The target was a DnaK suppressor protein-like N-terminal domain-containing protein from an unclassified Bacteriovorax, possibly one domain of it: MDKLKDLIEQRQKLEERIKQLENELKKPLTNDSEENAVEEDNREVLYSLYQVEKENLARVDADINETK

The starting binder was an antibody Fv: VH: QVQLVQSGGEVKKPGASVKVSCKASGYTLSKYIMSWVRQAPGQGLEWMGWINPRAGLTNYEQKFQGRVTMTTDTSTGTAYMELRSLTSDDTAVYYCARSSGYGSISKISFHMNVWGQGTTVTVSS VL: DIQLTQSPDSLAVSLGERATINCKSSQSLYSSLTEKNQLAWYQQKPGQPPKLLIYWADTRASGVPDRFSGSGSGTDFTLTISSLQAEDVAVYYCQQSELLPYTFGGGTKVDIK

Co-folded model of the target and the binder:
């Protein structure tokens, strides 16, 4: 019971972080070529984090299913 | 031209470590994710992990966690994969591969569009 | 982890005929973020590294002949070689990049009949 509650809370936090990353990644690039170069580098970092957080969410979902 | 050139083949004893190098040319190493993939004799492809030098991030497949270290040296344009505590099950060809991840979100996927020639690691007693 | 199941394990096709290779994923590979299916196809000839053929399930990589095409969405994907040539004898792998750890299918060996 306490473990399932902790996993559900962890899942919610991961979903919130993933949604924030998706919102950042969906923002259009500007017309400024210098700003776009920096933004593309930042998006590479954000996309890598997004992939890691999705992996974390999948593991939490698997742990929830085992605890039910 | 974009190219990945790997270090030469190695023969190792069980319990040893191996460190494979992957020299990038024709592009900036730190701007792309580098994946490592291996293939045991007569077997399929096995993804080991990646390093994103820009993010300072690594992600390793769970079976390698704790035994593998992926690094880059941006001054030489070289990526490295070190695998420790070798067993005969680690006998394989090891590839570095540049993953796509550069550009706008509509063009990002982690497909591997440039591959090194492979490094054969043989682990035998 | 996302499991990819390729079928058949091997096939023999006459020169100039169609070869069809299937890849089935245990989970959807569609990304709402990129609006693409995160599935790639690779060709590997003996003694060579894999070569990228298709990414995003249906997009041909630069320099890949038009006889190679990819299709499918969600969980079911197909690589088609419309007119098999002698140089197409190889093992073909699908690979997903929707969810870490990234995974490959088991491979499909294509031979000339």
């Amino acid at each position: 019971m306490d473990k399932l509650k902790d996993l559900i809370e962890q899942r919610q936090k991961l979903e919130e972080r993933i949604k924030q990353l998706e919102n950042e990644l969906k923002k259009p690039l500007t017309n400024d070529s210098e700003e776009n170069a920096v933004e593309e580098d930042n998006r590479e970092v954000l996309y890598s984090l997004y992939q890691v957080e999705k992996e974390n969410l999948a593991r939490v979902d698997a742990d929830i299913n085992e605890t039910k | 031209q974009v190219q990945l050139v790997q270090s030469g083949g190695e023969v190792k004893k069980p319990g040893a470590s191996v460190k494979v190098s992957c020299k990038a040319s024709g592009y900036t190493l730190s701007k792309y994710i580098m994946s490592w993939v291996r293939q045991a004799p007569g077997q399929g492809l096995e993804w080991m992990g990646w390093i994103n030098p820009r993010a300072g991030l690594t992600n390793y497949e769970q079976k390698f966690q704790g035994r593998v270290t992926m690094t880059t040296d941006t001054s030489t344009g070289t990526a490295y994969m070190e695998l420790r505590s070798l067993t005969s099950d680690d006998t394989a060809v090891y590839y570095c591969a540049r993953s796509s991840g550069y550009g706008s979100i509509s063009k990002i996927s982690f497909h591997m569009n440039v591959w090194g020639q492979g490094t054969t690691v043989t682990v035998s007693s | 982890d996302i499991q990819l199941t390729q079928s058949p394990d091997s096939l023999a096709v006459s020169l100039g005929e169609r070869a069809t290779i299937n890849c089935k994923s245990s989970q959807s590979l569609y990304s709402s973020l990129t609006e693409k299916n995160q599935l790639a196809w690779y060709q590997q000839k003996p003694g060579q590294p894999p070569k990228l053929l298709i990414y995003w399930a249906d997009t041909r990589a630069s320099g890949v002949p038009d006889r190679f095409s990819g299709s499918g969405s969600g969980t079911d994907f197909t690589l088609t070689i419309s007119s098999l040539q002698a140089e197409d004898v190889a093992v073909y792998y699908c690979q997903q990049s929707e969810l870490l750890p990234y995974t490959f299918g088991g491979g499909t060996k294509v031979d000339i009949k």

Heavy- and light-chain residues are prefixed H: and L:, target residues have no prefix, and numbering is sequential along each chain. All structures and outcomes were computed, not measured, by scoring the interface of each predicted complex.

The site was mostly helical. Its acidic end held E40, D41 and E44, followed by a more hydrophobic stretch with V45, Y47, L49, Y50 and V52, and then K54 and E55. CDR-H2 lay along D41 to E55, CDR-H3 and CDR-L1 covered Y47 and L25, and CDR-L3 met Q51 to E55.

The first design combined H:G103H, L:T34I and L:L100Q. H:G103 had grazed E40 and L:T34 had grazed Y47, while L:L100 in CDR-L3 packed against Q51, V52 and E55. Predicted binding was reduced, and the starting design remained the current lead. The histidine found no steady partner, L:I34 packed against Y47, and L:Q100 hydrogen-bonded to E55 and the Q51 backbone. The new bonds may not have repaid the loss of leucine packing, although no substitution was isolated.

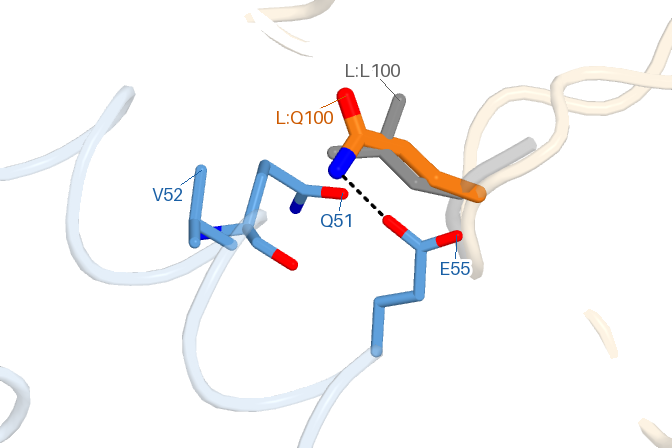
L:L100Q beside target Q51, V52 and E55, with the old side chain gray, the new one orange and target residues blue. Only one of the repeated predictions is pictured each time, with dashes for its possible hydrogen bonds; the text counts only contacts that most of the models share.

H:Y102N replaced a CDR-H3 tyrosine that only brushed E44. Predicted binding was essentially unchanged, and the substitution was not kept. The asparagine made an equally faint contact with E40, which suggested that the ring had contributed little.

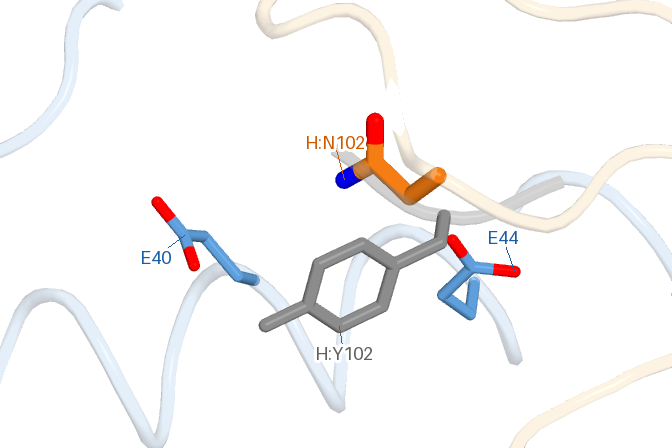
H:Y102N with target E40 and E44.

The next design carried H:Y102R, H:I108L and L:S97T. H:Y102 had brushed E44, H:I108 in the same loop had rested on Y47, and L:S97 in CDR-L3 had just reached Q51. Predicted affinity rose, and this became the current lead. H:R102 formed salt bridges with E40 and D41, H:L108 covered R43 as well as Y47, and L:T97 stayed marginal. Nearby, H:F110 gained packing against S48, and L:Y102 against Q51. Placing a positive charge by the acidic patch was a plausible source of the gain, but the three substitutions shared the result.

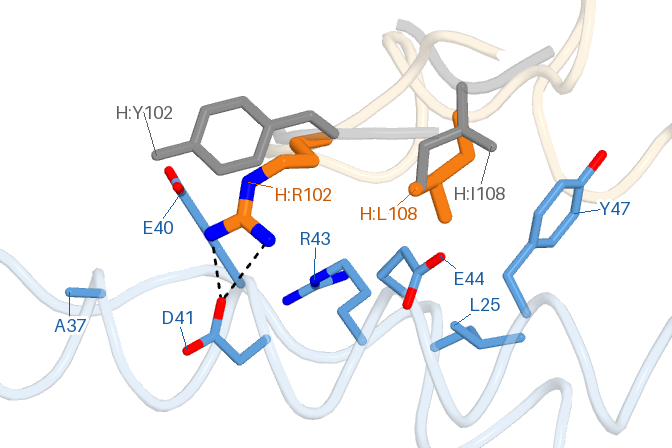
H:Y102R and H:I108L with target E40, D41, R43, E44 and Y47.

H:R54K altered the CDR-H2 arginine that lay against D41 and V45 and formed a salt bridge with D41. The substitution was predicted to destabilize the complex greatly and was dropped. The binder could not be placed reliably, so there were no new contacts to interpret. Keeping the charge was apparently insufficient in this background, perhaps because lysine lacks arginine's broad hydrogen-bonding tip.

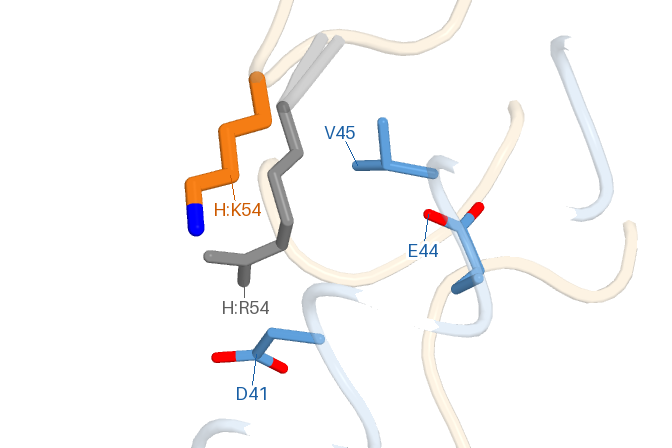
H:R54K laid onto the earlier design's pose, with target D41, E44 and V45.

Also in CDR-H2, H:N52L replaced an asparagine that hydrogen-bonded to E44 and S48. The design was inferior by the score, and the current lead stood. The leucine packed against V45, while H:R54 lost its own contact there. The likely cost was giving up hydrogen bonds for packing that a neighbor had already supplied.

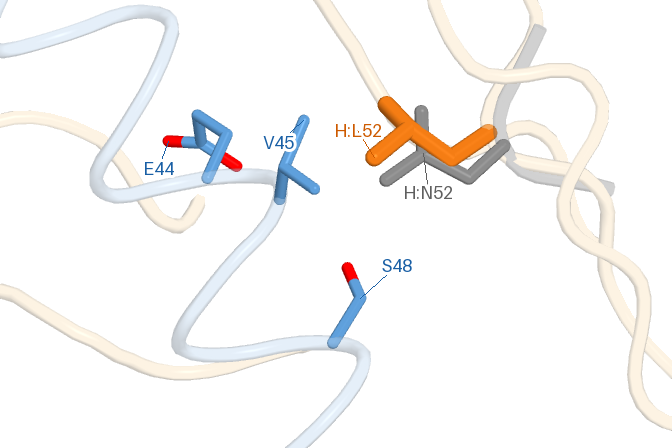
H:N52L with target E44, V45 and S48.

H:W50I, H:L108M and L:E98K were tried together. H:W50 in CDR-H2 had covered V52, H:L108 had covered R43 and Y47, and L:E98 in CDR-L3 had held K54 through a salt bridge and a backbone hydrogen bond. Predicted affinity fell sharply, and none was kept. H:I50 had no lasting contact, H:M108 lay against E44 and Y47, and L:K98 made only a backbone hydrogen bond to Q51. The bridge from H:R102 to E40 also disappeared. Removing the large ring and putting a lysine near K54 could each have contributed.

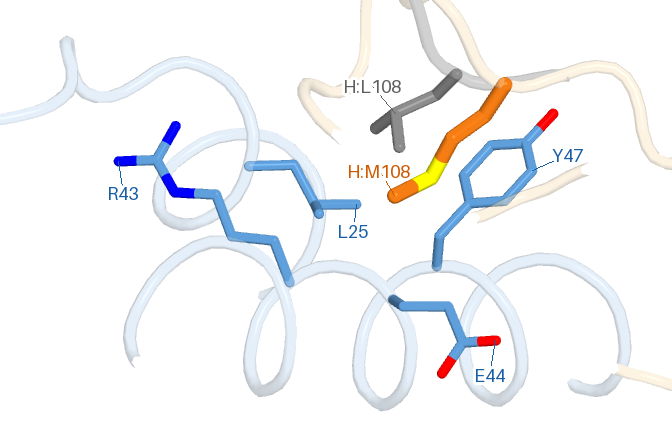
H:L108M with target L25, R43, E44 and Y47.

A light-chain design combined L:L33M, L:T34S and L:L99I. In CDR-L1, L:L33 had nestled among E22, L25, K26, Y47 and Y50, with L:T34 skimming Y47. In CDR-L3, L:L99 had packed against K54 and A58. The set was predicted to be very harmful and was discarded. The methionine kept E22, K26 and Y50 but lost L25 and Y47, the other two residues made no steady contact, and H:R102 lost its bridge to E40. Although chemically conservative, these substitutions probably spoiled a fit that depended on side-chain shape.

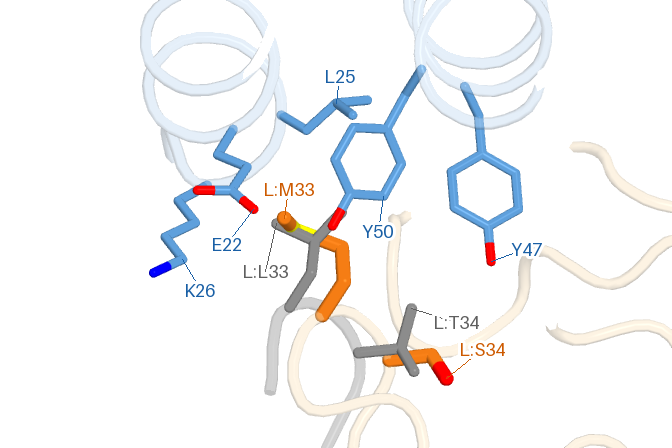
L:L33M and L:T34S with target E22, L25, K26, Y47 and Y50.

H:R54K was then joined by H:L108K and L:L99Q. The arginine had engaged D41 and V45, H:L108 had met R43 and Y47, and L:L99 had met K54 and A58. Predicted binding was about the same, so the current lead stayed. H:K54 and L:Q99 made only glancing contacts, but H:K108 packed against E44 and Y47 and formed a salt bridge with E44. H:N52 and H:G103 also gained hydrogen bonds involving that residue. These gains around E44 may have offset the losses, and the result showed that H:R54 was not indispensable in every background.

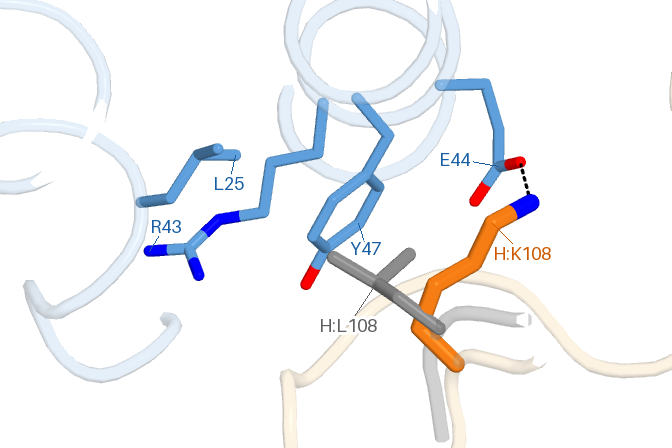
H:L108K with target L25, R43, E44 and Y47.

H:L108F put an aromatic ring where leucine had touched R43 and Y47. It was predicted to be harmless, but offered no clear gain and was not adopted. The phenylalanine kept both contacts and added E44, while H:I105 reached Y47. Extra packing here seemed to be worth little.

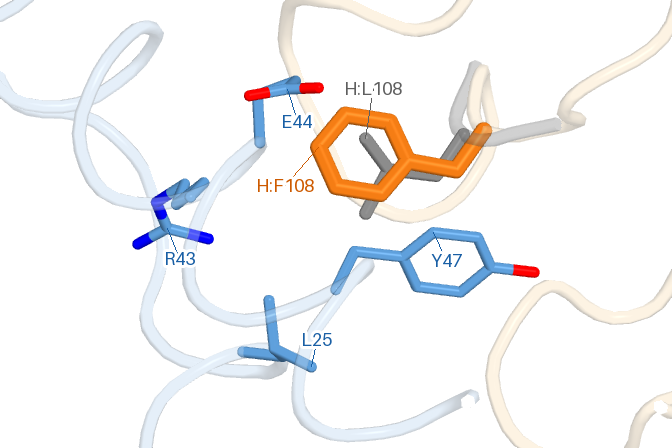
H:L108F with target L25, R43, E44 and Y47.

Another design brought together H:R54N, H:L108V and L:L33N. These replaced the arginine on D41 and V45, the leucine on R43 and Y47, and the leucine spanning E22, L25, K26, Y47 and Y50. It was far inferior by the score and was set aside. The binder shifted on the target, and H:R102 lost its bridge to E40. H:N54 only grazed its partners, H:V108 kept Y47, and L:N33 retained just Y50, with a hydrogen bond. Lost charge pairing and hydrophobic coverage were both likely causes, in unknown proportions.

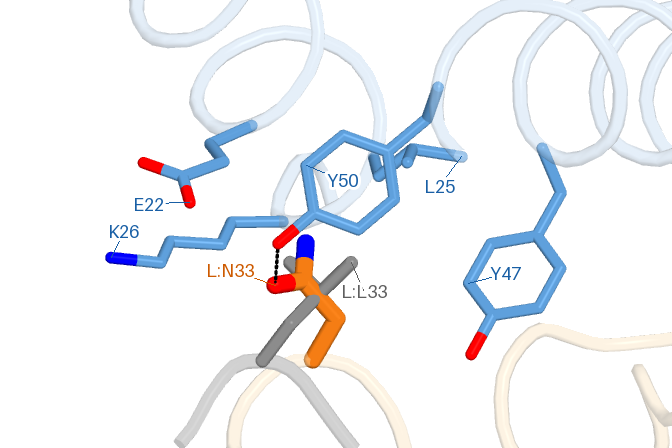
L:L33N with target E22, L25, K26, Y47 and Y50.

In CDR-H1, H:I33V shortened a side chain at the fringe of E44 and S48. Predicted affinity held level, and the isoleucine was retained. The valine made the same faint contacts, and H:W50 added packing against S48. The missing methyl group apparently mattered little.

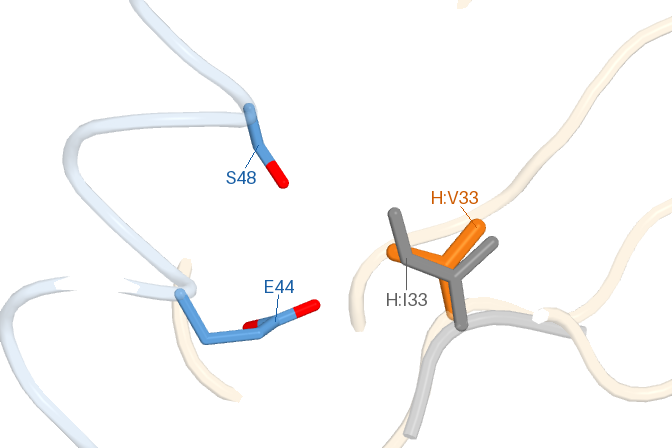
H:I33V with target E44 and S48.

A CDR-H3 design carried H:S104I, H:S109G and H:F110M. H:S104 had lightly touched L29 and R43, H:S109 had skimmed Y47, and H:F110 had packed against Y47, S48 and Q51. Predicted binding was effectively unchanged, leaving the current lead in place. H:I104 packed against L29 in a target loop, H:G109 stayed peripheral, and H:M110 kept only Y47. Either gains and losses balanced, or the phenylalanine ring had been contributing only modestly.

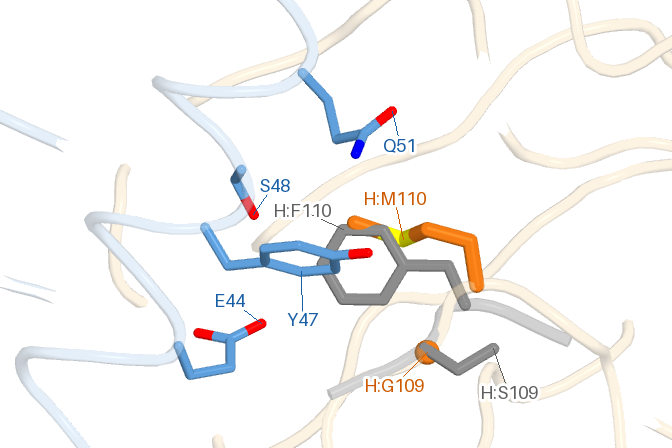
H:F110M and H:S109G with target E44, Y47, S48 and Q51.

H:F110R alone replaced that same ring on Y47, S48 and Q51. It was predicted to stabilize the complex, and the design became the current lead. The arginine still packed against Y47, and added a salt bridge with E44 and hydrogen bonds to S48 and the E44 backbone. Its long stem probably preserved useful packing while its charged tip satisfied polar groups that phenylalanine could not. Elsewhere, H:W50 gained packing against S48 and H:R102 against E40, while L:T97 gained a backbone hydrogen bond to Q51 and L:E98 lost one to K54.

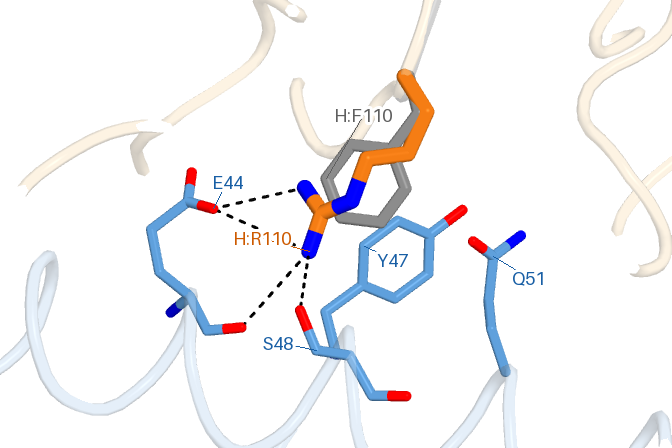
H:F110R with target E44, Y47, S48 and Q51.

H:N52W, H:N59Y and L:L33I were made on that background. The two CDR-H2 asparagines had hydrogen-bonded to S48 and E55, respectively, and L:L33 had sat among E22, L25, K26, Y47 and Y50. Predicted binding was severely reduced, and the design was rejected. No dependable binding arrangement emerged, so contacts could not explain the loss. Crowding by large rings at two small polar positions was one possibility, and the altered branching at L:33 was another.

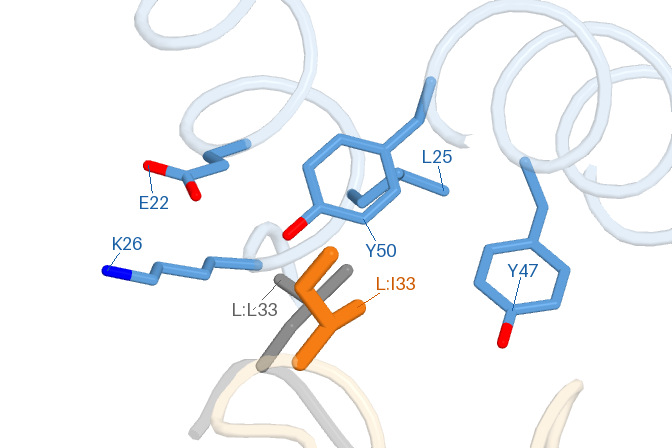
L:L33I laid onto the earlier design's pose, with target E22, L25, K26, Y47 and Y50.

The following design combined H:K31R, H:L108F and L:S31N. H:K31 in CDR-H1 had brushed D41 and E44, H:L108 had rested on Y47, and L:S31 in CDR-L1 had lacked a steady partner. It was about equal by the score and was not taken forward. H:R31 formed a salt bridge with D41, H:F108 covered R43, E44 and Y47, and L:N31 made only faint contacts. However, H:R110 lost its bond to the E44 backbone, H:I105 left K26, and L:L33 left Y47, which may have cancelled the gains.

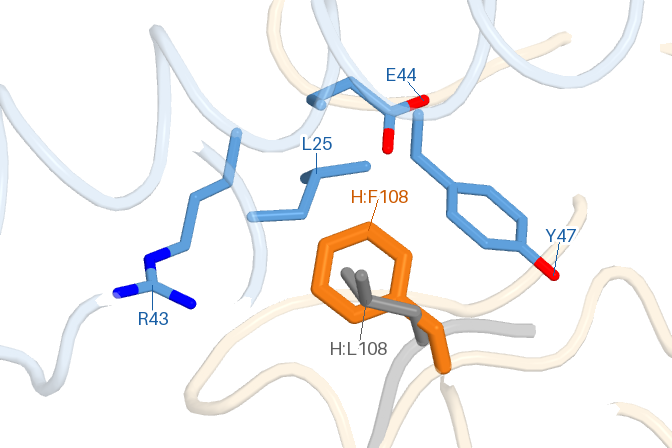
H:L108F beside target L25, R43, E44 and Y47.

H:S104G removed a CDR-H3 side chain that just reached L29 and R43. The substitution was predicted to be harmless but no help, and the serine stayed. The glycine still grazed L29, consistent with a position that contributed little to the interface.

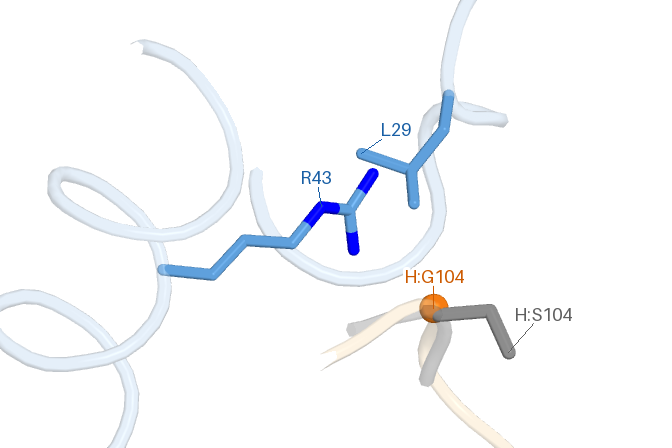
H:S104G with target L29 and R43.

The best design overall carried H:Y102R, H:I108L, H:F110R and L:S97T, and was far superior to the start by the score: VH: QVQLVQSGGEVKKPGASVKVSCKASGYTLSKYIMSWVRQAPGQGLEWMGWINPRAGLTNYEQKFQGRVTMTTDTSTGTAYMELRSLTSDDTAVYYCARSSGRGSISKLSRHMNVWGQGTTVTVSS VL: DIQLTQSPDSLAVSLGERATINCKSSQSLYSSLTEKNQLAWYQQKPGQPPKLLIYWADTRASGVPDRFSGSGSGTDFTLTISSLQAEDVAVYYCQQTELLPYTFGGGTKVDIK

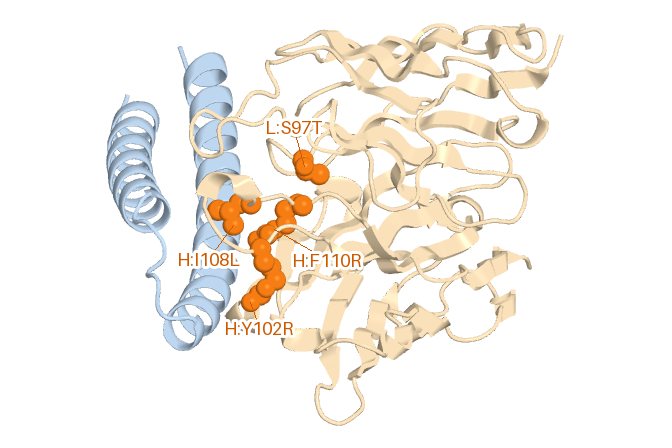
The whole final complex, with the target pale blue, the binder pale orange and the side chains that differ from the start as orange spheres.

The predictions favored long, positively charged CDR-H3 side chains facing the target's acidic E40, D41 and E44. The clearest evidence was H:R110, which paired with E44 and bonded to S48 while still covering Y47. H:R102, bridging to D41, fitted the pattern but was never tested alone. Additional bridges did not guarantee a gain, as the design containing H:R31 showed. In CDR-H2, the predictions favored keeping H:R54 against D41 and V45, and the small, polar H:N52 against S48.

The rest of the favored interface was largely hydrophobic packing: L:L33 and H:I105 around L25 and K26, H:L108 on Y47, H:W50 and L:L100 on V52, and L:L99 on K54 and A58, with H:N59 adding a hydrogen bond to E55. H:33, H:104 and H:108 tolerated some variation without clear benefit. The predictions argued directly against leucine at H:52 and an uncompensated lysine at H:54. On the weaker evidence of combined substitutions, they also discouraged shrinking H:W50, reshaping L:L33, making L:L100 polar, reversing the charge of L:E98, and putting bulky rings in place of H:N52 and H:N59.